# Nanobody variants against a halobacterial metal-binding protein

The target is a metal-binding protein from Halobacteria: MKSQEHIHLHALLFEVRRELEQEGAVPPGAFDTYDEQPVRPTHIHKGKEAHKSGIKLLLKGIRRSIQKHPPPENAPPT

The starting nanobody, numbered sequentially like the target: QVQLVESGGGLVQAGDSLTLSCAASGRTDNVIVMGWFRQHPGKEREFVASIFLYGGFTYYADSVKGRFTISRDDVKNMVYLQMNSLKPEDTAVYYCAAFDLSGLDDSDELYAYWGQGTQVTVSS

The two are predicted to dock like this:
């Protein structure tokens, strides 16, 4: 699997973070370690390990946010 | 463990539509993303589409954006890929895959669970 798959998952999870922030579901500091490193989904020239590191950091924050404020994941399609 | 079974593949003409289904059994709350990948003959698997299961947010490869739609039915534990305006270039084996939140430390593949694949053939 090439780094593009890592980029696409990174982009998905970055958008998930933004949704959780808009809902007010993010605990303080949940994404600090992600914010301290420079790699973003738009950095398509970075390798798969850089994107995987960002993915791991996003998932840490997402997991903390879901455990405290689980979204209504079974909501009907719009 | 999670088991994924794809269905709905077949032979169609260019311009046709086709819906793929992925039945997921044994799914836990730790499965947070499901996606579709495809593999052309002699090539590596490539990303097609993904859906975040909490909230339904989606992401697509540029080559399919606007033509393909990923969706889900959580009551039936199903994920779907609606494929419209099919082209011969879409001919591939299509795989359903699942990403488990708790399995992050494995470095070889992001998606831990894969189906057997379903063949889609688009003739010109």
């Amino acid at each position: 699997m090439k780094s593009q798959e890592h980029i696409h998952l990174h982009a998905l999870l970055f958008e998930v973070r933004r949704e959780l922030e808009q809902e007010g579901a993010v605990p303080p500091g949940a994404f600090d370690t992600y914010d301290e490193q420079p790699v973003r989904p738009t950095h398509i020239h970075k390798g798969k390990e850089a994107h995987k590191s960002g993915i791991k950091l996003l998932l840490k924050g997402i997991r903390r946010s879901i455990q405290k404020h689980p979204p209504p994941e079974n909501a009907p399609p719009t | 463990q999670v088991q994924l079974v794809e269905s709905g593949g077949g032979l169609v003409q260019a311009g046709d539509s086709l819906t793929l289904s992925c039945a997921a059994s044994g799914r836990t709350d730790n499965v947070i993303v499901m996606g579709w990948f495809r593999q052309h003959p002699g090539k590596e698997r490539e990303f097609v589409a993904s859906i975040f299961l909490y909230g339904g947010f989606t992401y697509y490869a540029d080559s399919v954006k606007g033509r393909f739609t990923i969706s889900r039915d959580d009551v039936k534990n199903m994920v779907y890929l609606q494929m419209n305006s099919l082209k011969p270039e879409d001919t591939a084996v299509y795989y359903c895959a699942a990403f488990d939140l708790s399995g992050l430390d494995d470095s070889d593949e992001l998606y831990a669970y894969w189906g057997q694949g379903t063949q889609v053939t688009v003739s010109s």

Every structure here, and every gain, loss or lack of effect, is a computational estimate rather than a measurement.

## CDR3 near the target's Lys56 and Arg63

Mutant 1 combined L101E and D106L in the binder's CDR3. Leu101 had rested against the target's Leu59 and Arg63, while Asp106 only grazed its Lys52. Predicted affinity rose sharply, making this the running best. Glu101 stayed against Leu59 and formed a salt bridge with Arg63, whereas Leu106 found no lasting partner. The new charge pair is the likelier cause, though the changes were not tested separately.

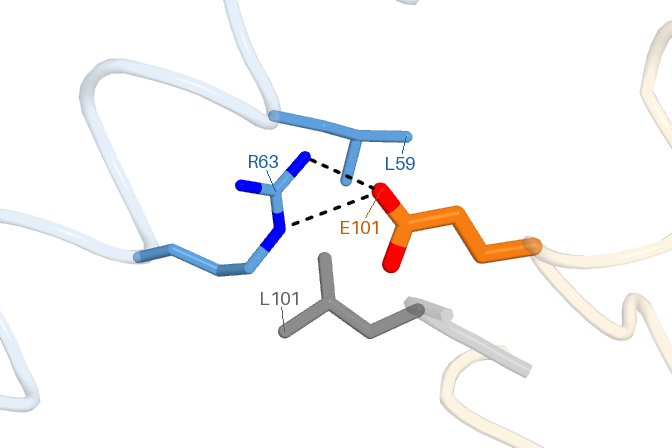
L101E beside Leu59 and Arg63, with the old side chain in gray, the new one in orange and target residues in blue. Dashes in these pictures mark polar contacts in a single prediction; the text goes by what most predictions agree on, which may be fewer bonds.

Mutant 2 carried D105N and Y111P. Asp105 had formed a salt bridge with the target's Lys56, and Tyr111 had lain against its Glu5. The mutant scored far below the running best and was dropped. Neither new residue held a contact, and the binder shifted, losing interactions with the target's His8, Lys52 and Leu59. Removing the charge and constraining the backbone with proline could each have unsettled the loop.

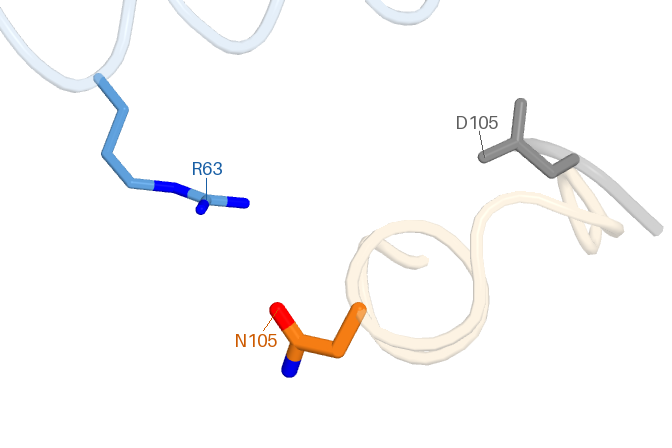
D105N with the target's Arg63, the old binder overlaid on the new pose.

## The hydrophobic face and the loops around it

Mutant 3 made F52W and G55H in CDR2. Phe52 had nestled among the target's Leu12, Leu13, Val16 and Ile62; Gly55 had no stable contact. The pair was predicted to weaken binding and was not kept. Trp52 retained those neighbors and reached the target's Leu59, while His55 brushed its Leu20. The contacts do not explain the decline, although a larger ring or the loss of a flexible glycine might have strained CDR2.

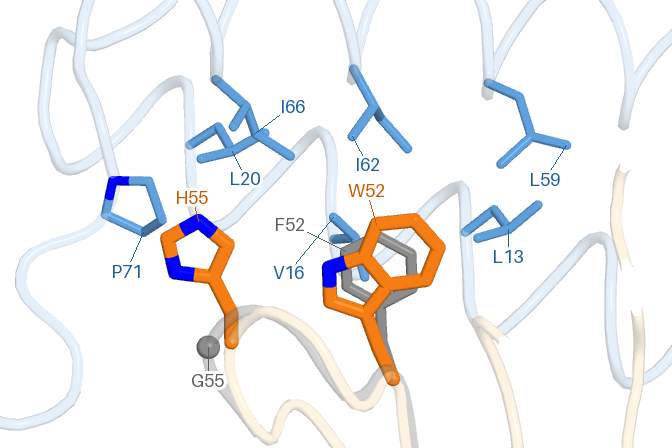
F52W and G55H among target residues including Leu13, Val16, Leu20, Leu59 and Ile62.

In mutant 4, the changes were L104Y and L110K. Leu104 had leaned on the target's Lys52 and Lys56, with a backbone hydrogen bond to Lys52, and Leu110 had sat against its His6 and Leu9. By the model, this mutant was much less likely to bind, so the running best stood. Tyr104 lost its hold on the target, and the binder's Glu101 left Leu59. Lys110 kept the old contacts and added a salt bridge with the target's Glu5, which apparently could not offset a poorly fitting tyrosine or the cost of a charge beside Leu9.

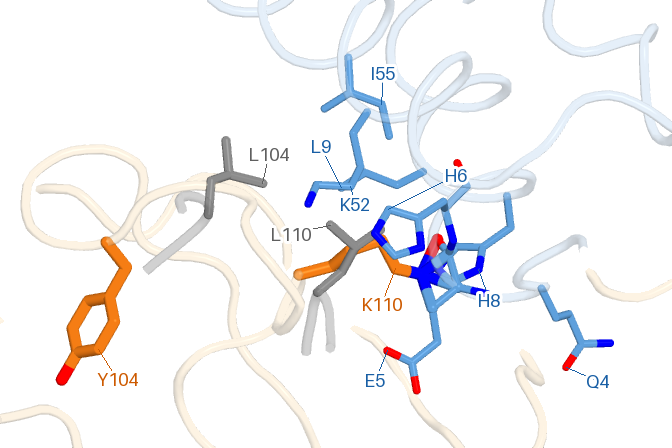
L110K and L104Y with the target's Glu5, His6, Leu9, Lys52 and Ile55.

Mutant 5 paired E101L with Y111E, replacing the glutamate that bridged to the target's Arg63 and the tyrosine beside its Glu5. Predicted affinity fell steeply, and both changes were discarded. Leu101 touched only the target's Leu59, and Glu111 merely skimmed its Met1. The binder moved, gaining contacts with Met1 and Glu15 while loosening around His8, Leu12 and Leu59. The missing salt bridge and repulsion between Glu111 and Glu5 are both plausible causes.

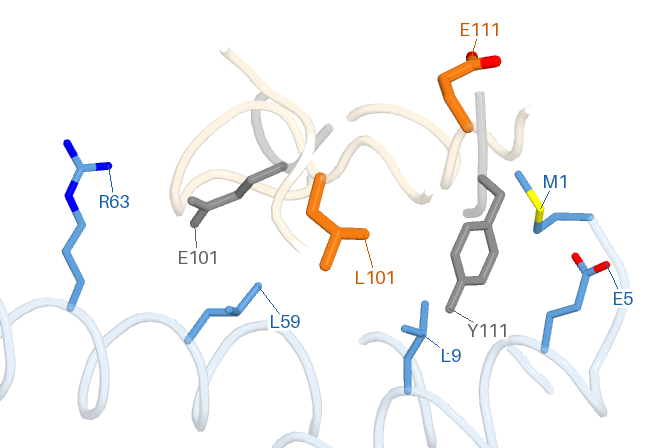
E101L and Y111E with the target's Met1, Glu5, Leu9, Leu59 and Arg63.

Mutant 6 introduced Y54P and L104I. Tyr54 had rested on the target's Ile66, and Leu104 on its Lys52 and Lys56. The result was a better predicted binder and became the running best. Pro54 only grazed Ile66, Ile104 preserved the leucine's contacts and hydrogen bond, and the binder's Glu101 came away from the target's Leu59. No new contact accounts for the gain; proline and β-branched isoleucine may have steadied their loops.

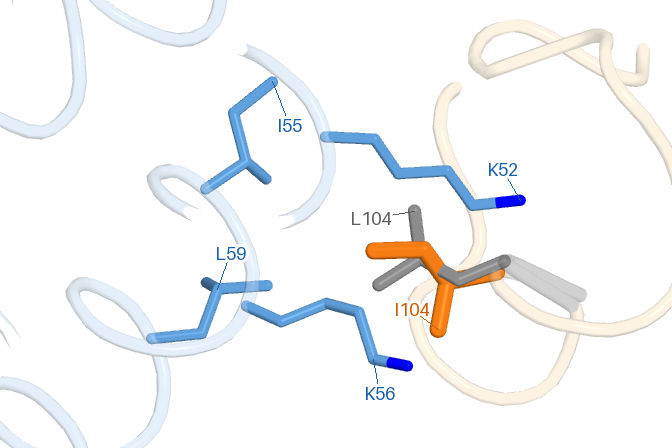
L104I beside the target's Lys52, Ile55, Lys56 and Leu59.

## Between the target's His6 and Lys52

D108E and Y111L made up mutant 7. Asp108 had shared a backbone hydrogen bond with the target's His6, and Tyr111 had contacted its Glu5. The model predicted much weaker binding, and neither change stayed. Glu108 only brushed the target's Lys52 and Lys56, and Leu111 had no stable partner. The binder's Glu109 gained a salt bridge with Lys52, but its Ile104 let go of that lysine and its Phe99 left the target's Leu59. Even with the charge preserved, CDR3 seems to have been reseated.

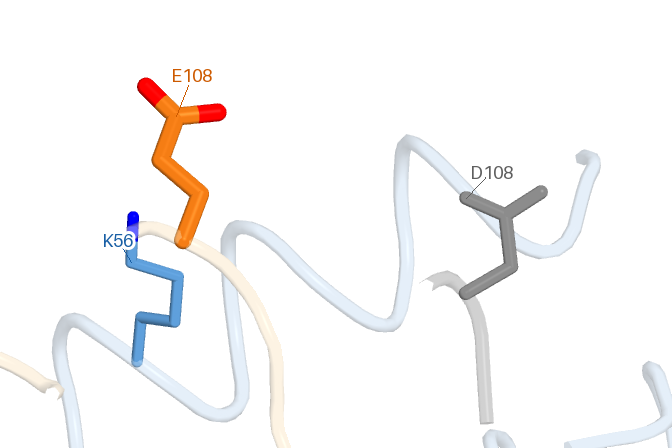
D108E near the target's Lys56, with the old binder superposed on the new pose.

## Aromatic residues along the target's helices

Mutant 8 carried V33I and F52I. Val33 in CDR1 had touched the target's Leu9 and Leu12, next to the hydrophobic patch covered by Phe52. It scored well below the running best and was set aside. Ile33 kept the valine's contacts, but Ile52 reached only Leu12 and Val16, giving up Leu13 and Ile62. The binder's Ile104 also detached from the target's Lys52. Isoleucine probably could not span the patch as the flat ring had.

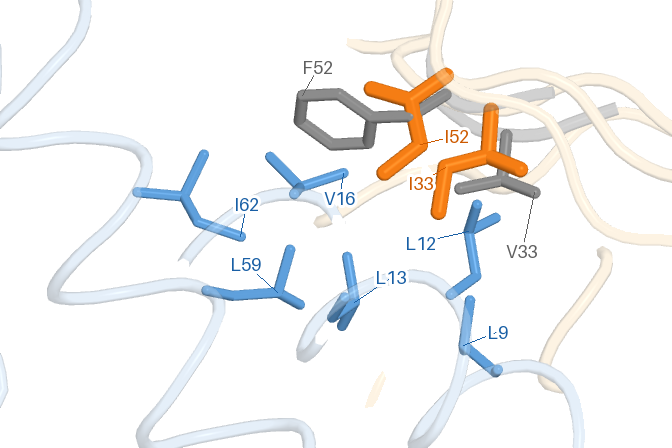
F52I and V33I against the target's Leu9, Leu12, Leu13, Val16, Leu59 and Ile62.

Mutant 9 combined F57Y and L110N. Phe57 had lain along the target's Val16 and Glu19, and Leu110 against its His6 and Leu9. This was a far poorer predicted binder and was not carried forward. Tyr57 kept its neighbors and added a hydrogen bond to the target's Glu23. Asn110 lost contact, however, and the binder's Phe99 slipped off Leu9 and Leu59. That points toward the small, polar asparagine, leaving the tyrosine's own effect unresolved.

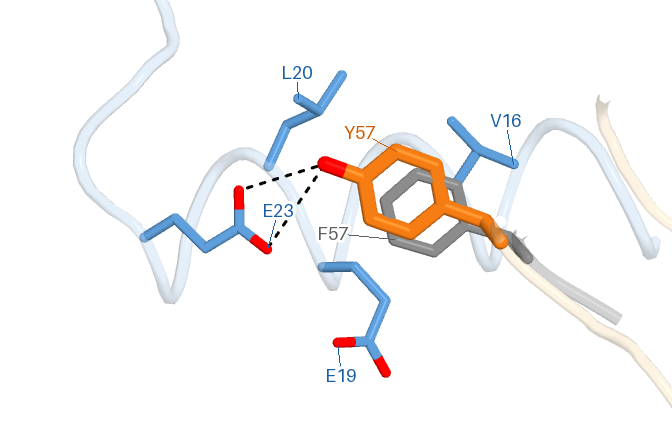
F57Y beside the target's Val16, Glu19, Leu20 and Glu23.

The changes in mutant 10 were F99L and S107A. Phe99 had spanned the target's Leu9 and Leu59, and Ser107 had made a backbone hydrogen bond to its Lys52. Predicted affinity dropped markedly, leaving the running best in place. Ala107 retained the hydrogen bond, but Leu99 reached only Leu9. The ring's reach across both helices probably mattered, though the serine hydroxyl may also have supported the loop.

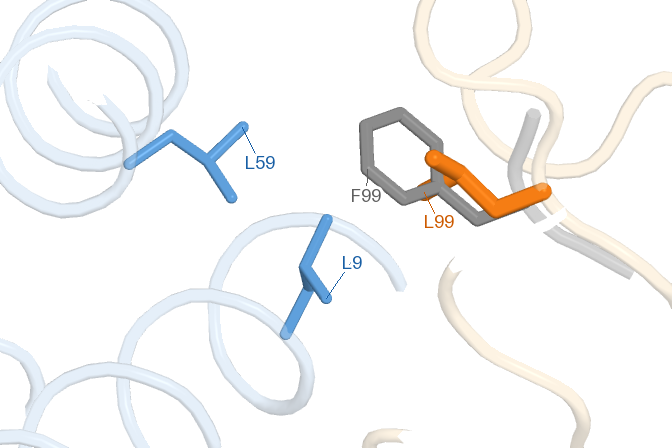
F99L with the target's Leu9 and Leu59.

## The rim and the surface around the target's His8

Mutant 11 made I32V and G103L. Ile32 had lightly touched the target's Leu59, and Gly103 had no regular partner. The model judged this mutant more likely to bind, and it took over as the running best. Val32 still only grazed Leu59, and Leu103 made no lasting contact. The gain has no visible source at the interface and may reflect loop shape.

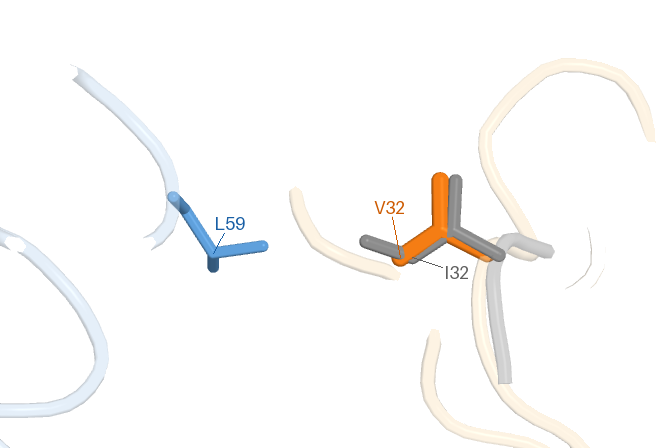
I32V near the target's Leu59.

Mutant 12 brought I51R and Y59S to CDR2. Ile51 had skimmed the target's Leu12, while Tyr59 had covered its His8, Ala11 and Leu12. The mutant scored below the running best and was dropped. Arg51 remained marginal, and Ser59 touched only Leu12. Serine was presumably too short to replace the ring along this helix.

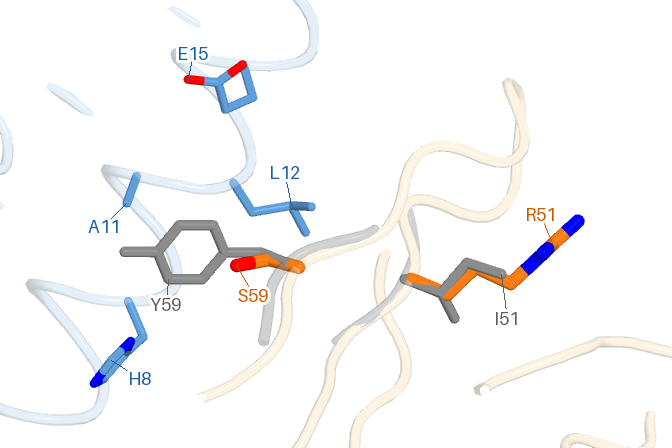
Y59S and I51R with the target's His8, Ala11, Leu12 and Glu15.

In mutant 13, L110V and Y111G replaced the leucine against the target's His6 and Leu9 and the tyrosine against its Glu5. They were predicted to weaken binding greatly and were not retained. Val110 kept the old contacts and, like the binder's Trp114, reached Glu5, but Gly111 made no stable contact. Trading an aromatic ring for a flexible glycine may have loosened this end of CDR3.

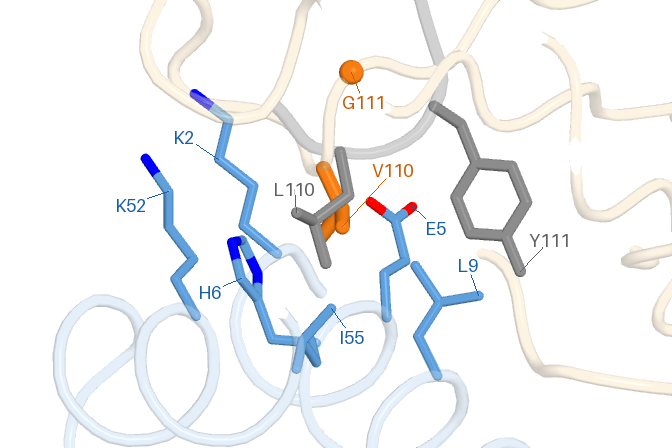
L110V and Y111G near the target's Lys2, Glu5, His6 and Leu9.

## The central leucines and their surroundings

Mutant 14 combined F52L and F99P. Phe52 had covered the target's Leu12, Leu13, Val16 and Ile62, and Phe99 its Leu9 and Leu59. By the model, binding became far less likely, and the running best was unchanged. Leu52 held only Val16 and Pro99 only Leu9, while the binder's Phe47 lost a backbone hydrogen bond to the target's Gln4. New CDR3 contacts with the target's Ile55, Lys56 and Leu59 apparently could not make up for the thinner hydrophobic center.

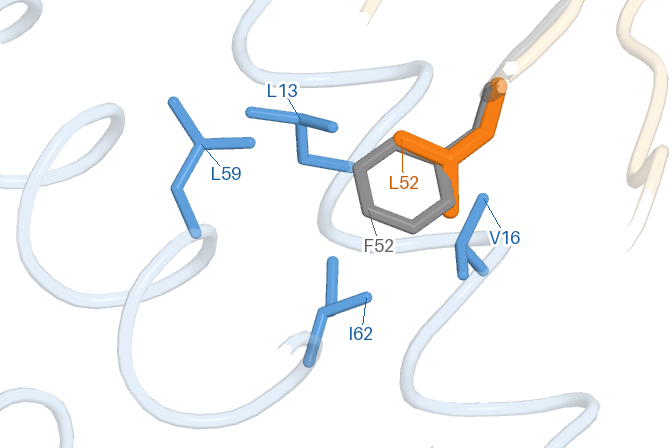
F52L with the target's Leu13, Val16, Leu59 and Ile62, the old binder overlaid on the new pose.

Mutant 15 carried I51P and D108A. Ile51 had brushed the target's Leu12; Asp108 had made its backbone hydrogen bond to His6 while lying near the target's like-charged Glu49. Predicted affinity fell a long way, and the pair was discarded. Neither new residue held a contact, although the binder's Phe57 gained the target's Leu12 and Glu15. Any relief of repulsion was probably outweighed by the lost hydrogen bond or by proline disturbing the strand that leads into CDR2.

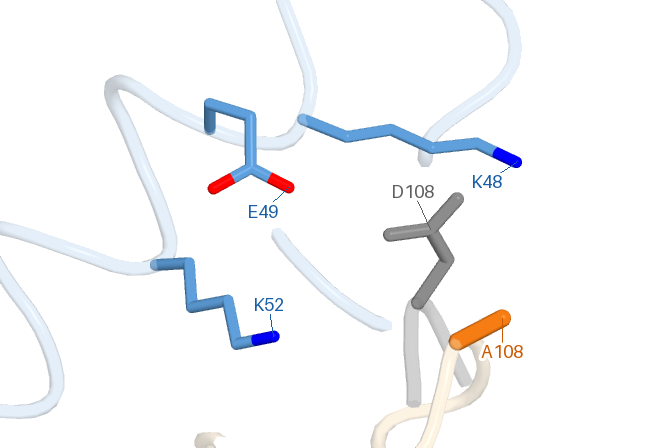
D108A near the target's Lys48, Glu49 and Lys52.

V33F and Y59I came together in mutant 16. Val33 had sat against the target's Leu9 and Leu12, and Tyr59 along its His8, Ala11 and Leu12. The mutant was a much poorer predicted binder and was not kept. Phe33 touched Leu9 and Leu13, and Ile59 only Leu12. The binder's Phe52 lost Leu12 and Leu13, suggesting that the new ring crowded it out. The hydrogen bond to the target's Gln4 also disappeared, while the binder's Arg45 formed a salt bridge with Glu5.

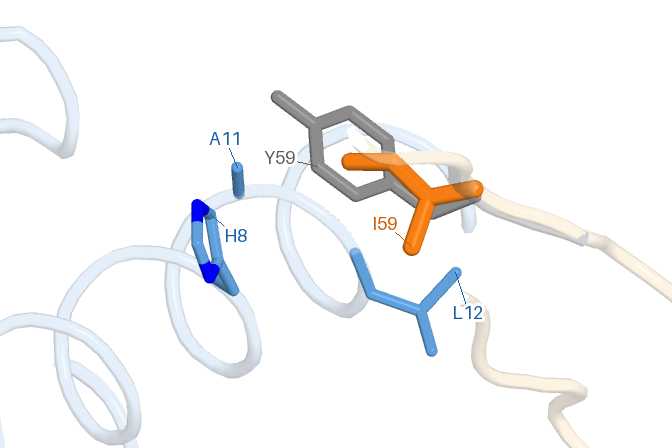
Y59I beside the target's His8, Ala11 and Leu12, with the old binder superposed on the new pose.

Mutant 17 introduced S50W and Y111I. Ser50 had only grazed the target's Leu12, and Tyr111 had rested on its Glu5. Binding was predicted to weaken, so the running best remained. Trp50 spread across the target's Met1, His8, Leu9 and Leu12, while Ile111 just brushed Met1. Salt bridges to the target's Lys2 and Lys48 appeared, but the Gln4 hydrogen bond went, as did the binder's Leu110 contact with Leu9. The tryptophan may have displaced existing contacts, or the missing tyrosine may have masked a benefit.

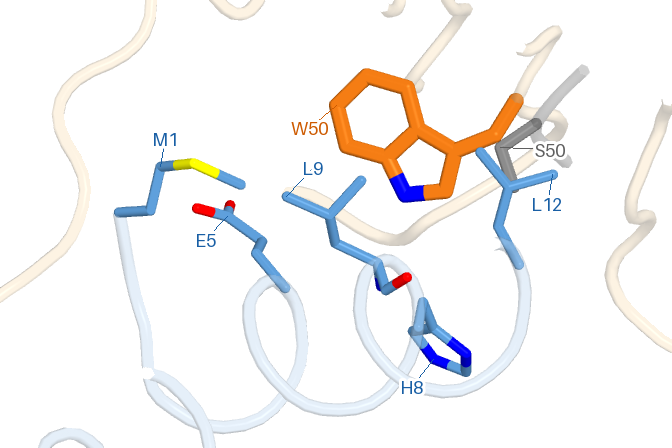
S50W among the target's Met1, Glu5, His8, Leu9 and Leu12.

## CDR3 along the target's Lys52 to Arg63

Mutant 18 paired E101I and I104F. Glu101 had bridged to the target's Arg63, and Ile104 had lain against its Lys52 and Lys56. It scored far below the running best and was dropped. Ile101 touched the target's Leu59 in place of the salt bridge, while Phe104 kept the old contacts and added Ile55. The lost charge pair is the clearest suspect, though both mutants with a ring at binder position 104 fared poorly.

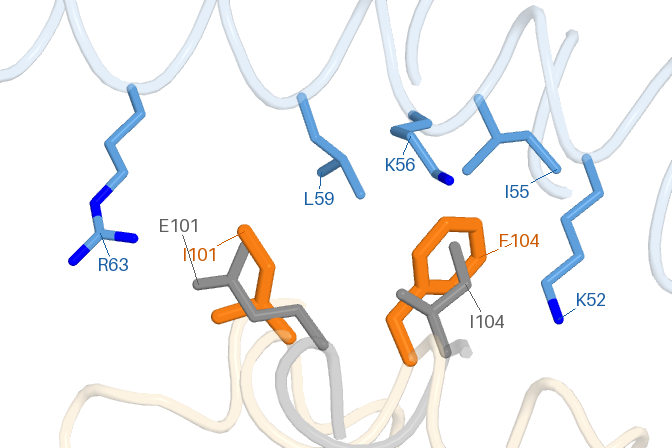
I104F and E101I beside the target's Lys52, Ile55, Lys56, Leu59 and Arg63.

## What the predictions favor

The best design was mutant 11, carrying I32V, Y54P, L101E, G103L, L104I and D106L. Its predicted affinity was far above that of the start, and its interface was modelled with confidence.

Its sequence: QVQLVESGGGLVQAGDSLTLSCAASGRTDNVVVMGWFRQHPGKEREFVASIFLPGGFTYYADSVKGRFTISRDDVKNMVYLQMNSLKPEDTAVYYCAAFDESLIDLSDELYAYWGQGTQVTVSS

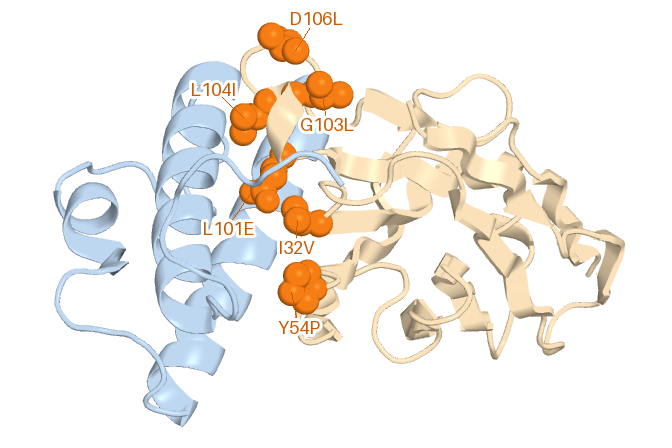
The final complex, with the target in pale blue, the binder in pale orange and side chains that differ from the start as orange spheres.

Because changes came in pairs, individual preferences remain inferences. The predictions favored a hydrophobic center over the target's Leu9, Leu12, Leu13, Val16, Leu59 and Ile62. On the binder, this meant phenylalanine at 52 and 99, a compact valine at 33, tyrosine at 59 and leucine at 110, with framework Phe37 and Phe47 against the target's Glu5 and His8. Tyr111 also appeared worth keeping, since every mutant replacing it had lower predicted affinity.

Around that center, the model favored acidic binder residues facing the target's basic ones: Glu101 opposite Arg63 and Asp105 opposite Lys56. It also favored a CDR3 that kept its backbone hydrogen bonds, from Ile104 and Ser107 to the target's Lys52 and from Asp108 to its His6.

The predictions argued against shrinking the central rings, adding bulk at binder positions 33, 52 or 104, placing polar side chains at 110, or removing those acids. New contacts did not compensate in mutants that also gave up established ones.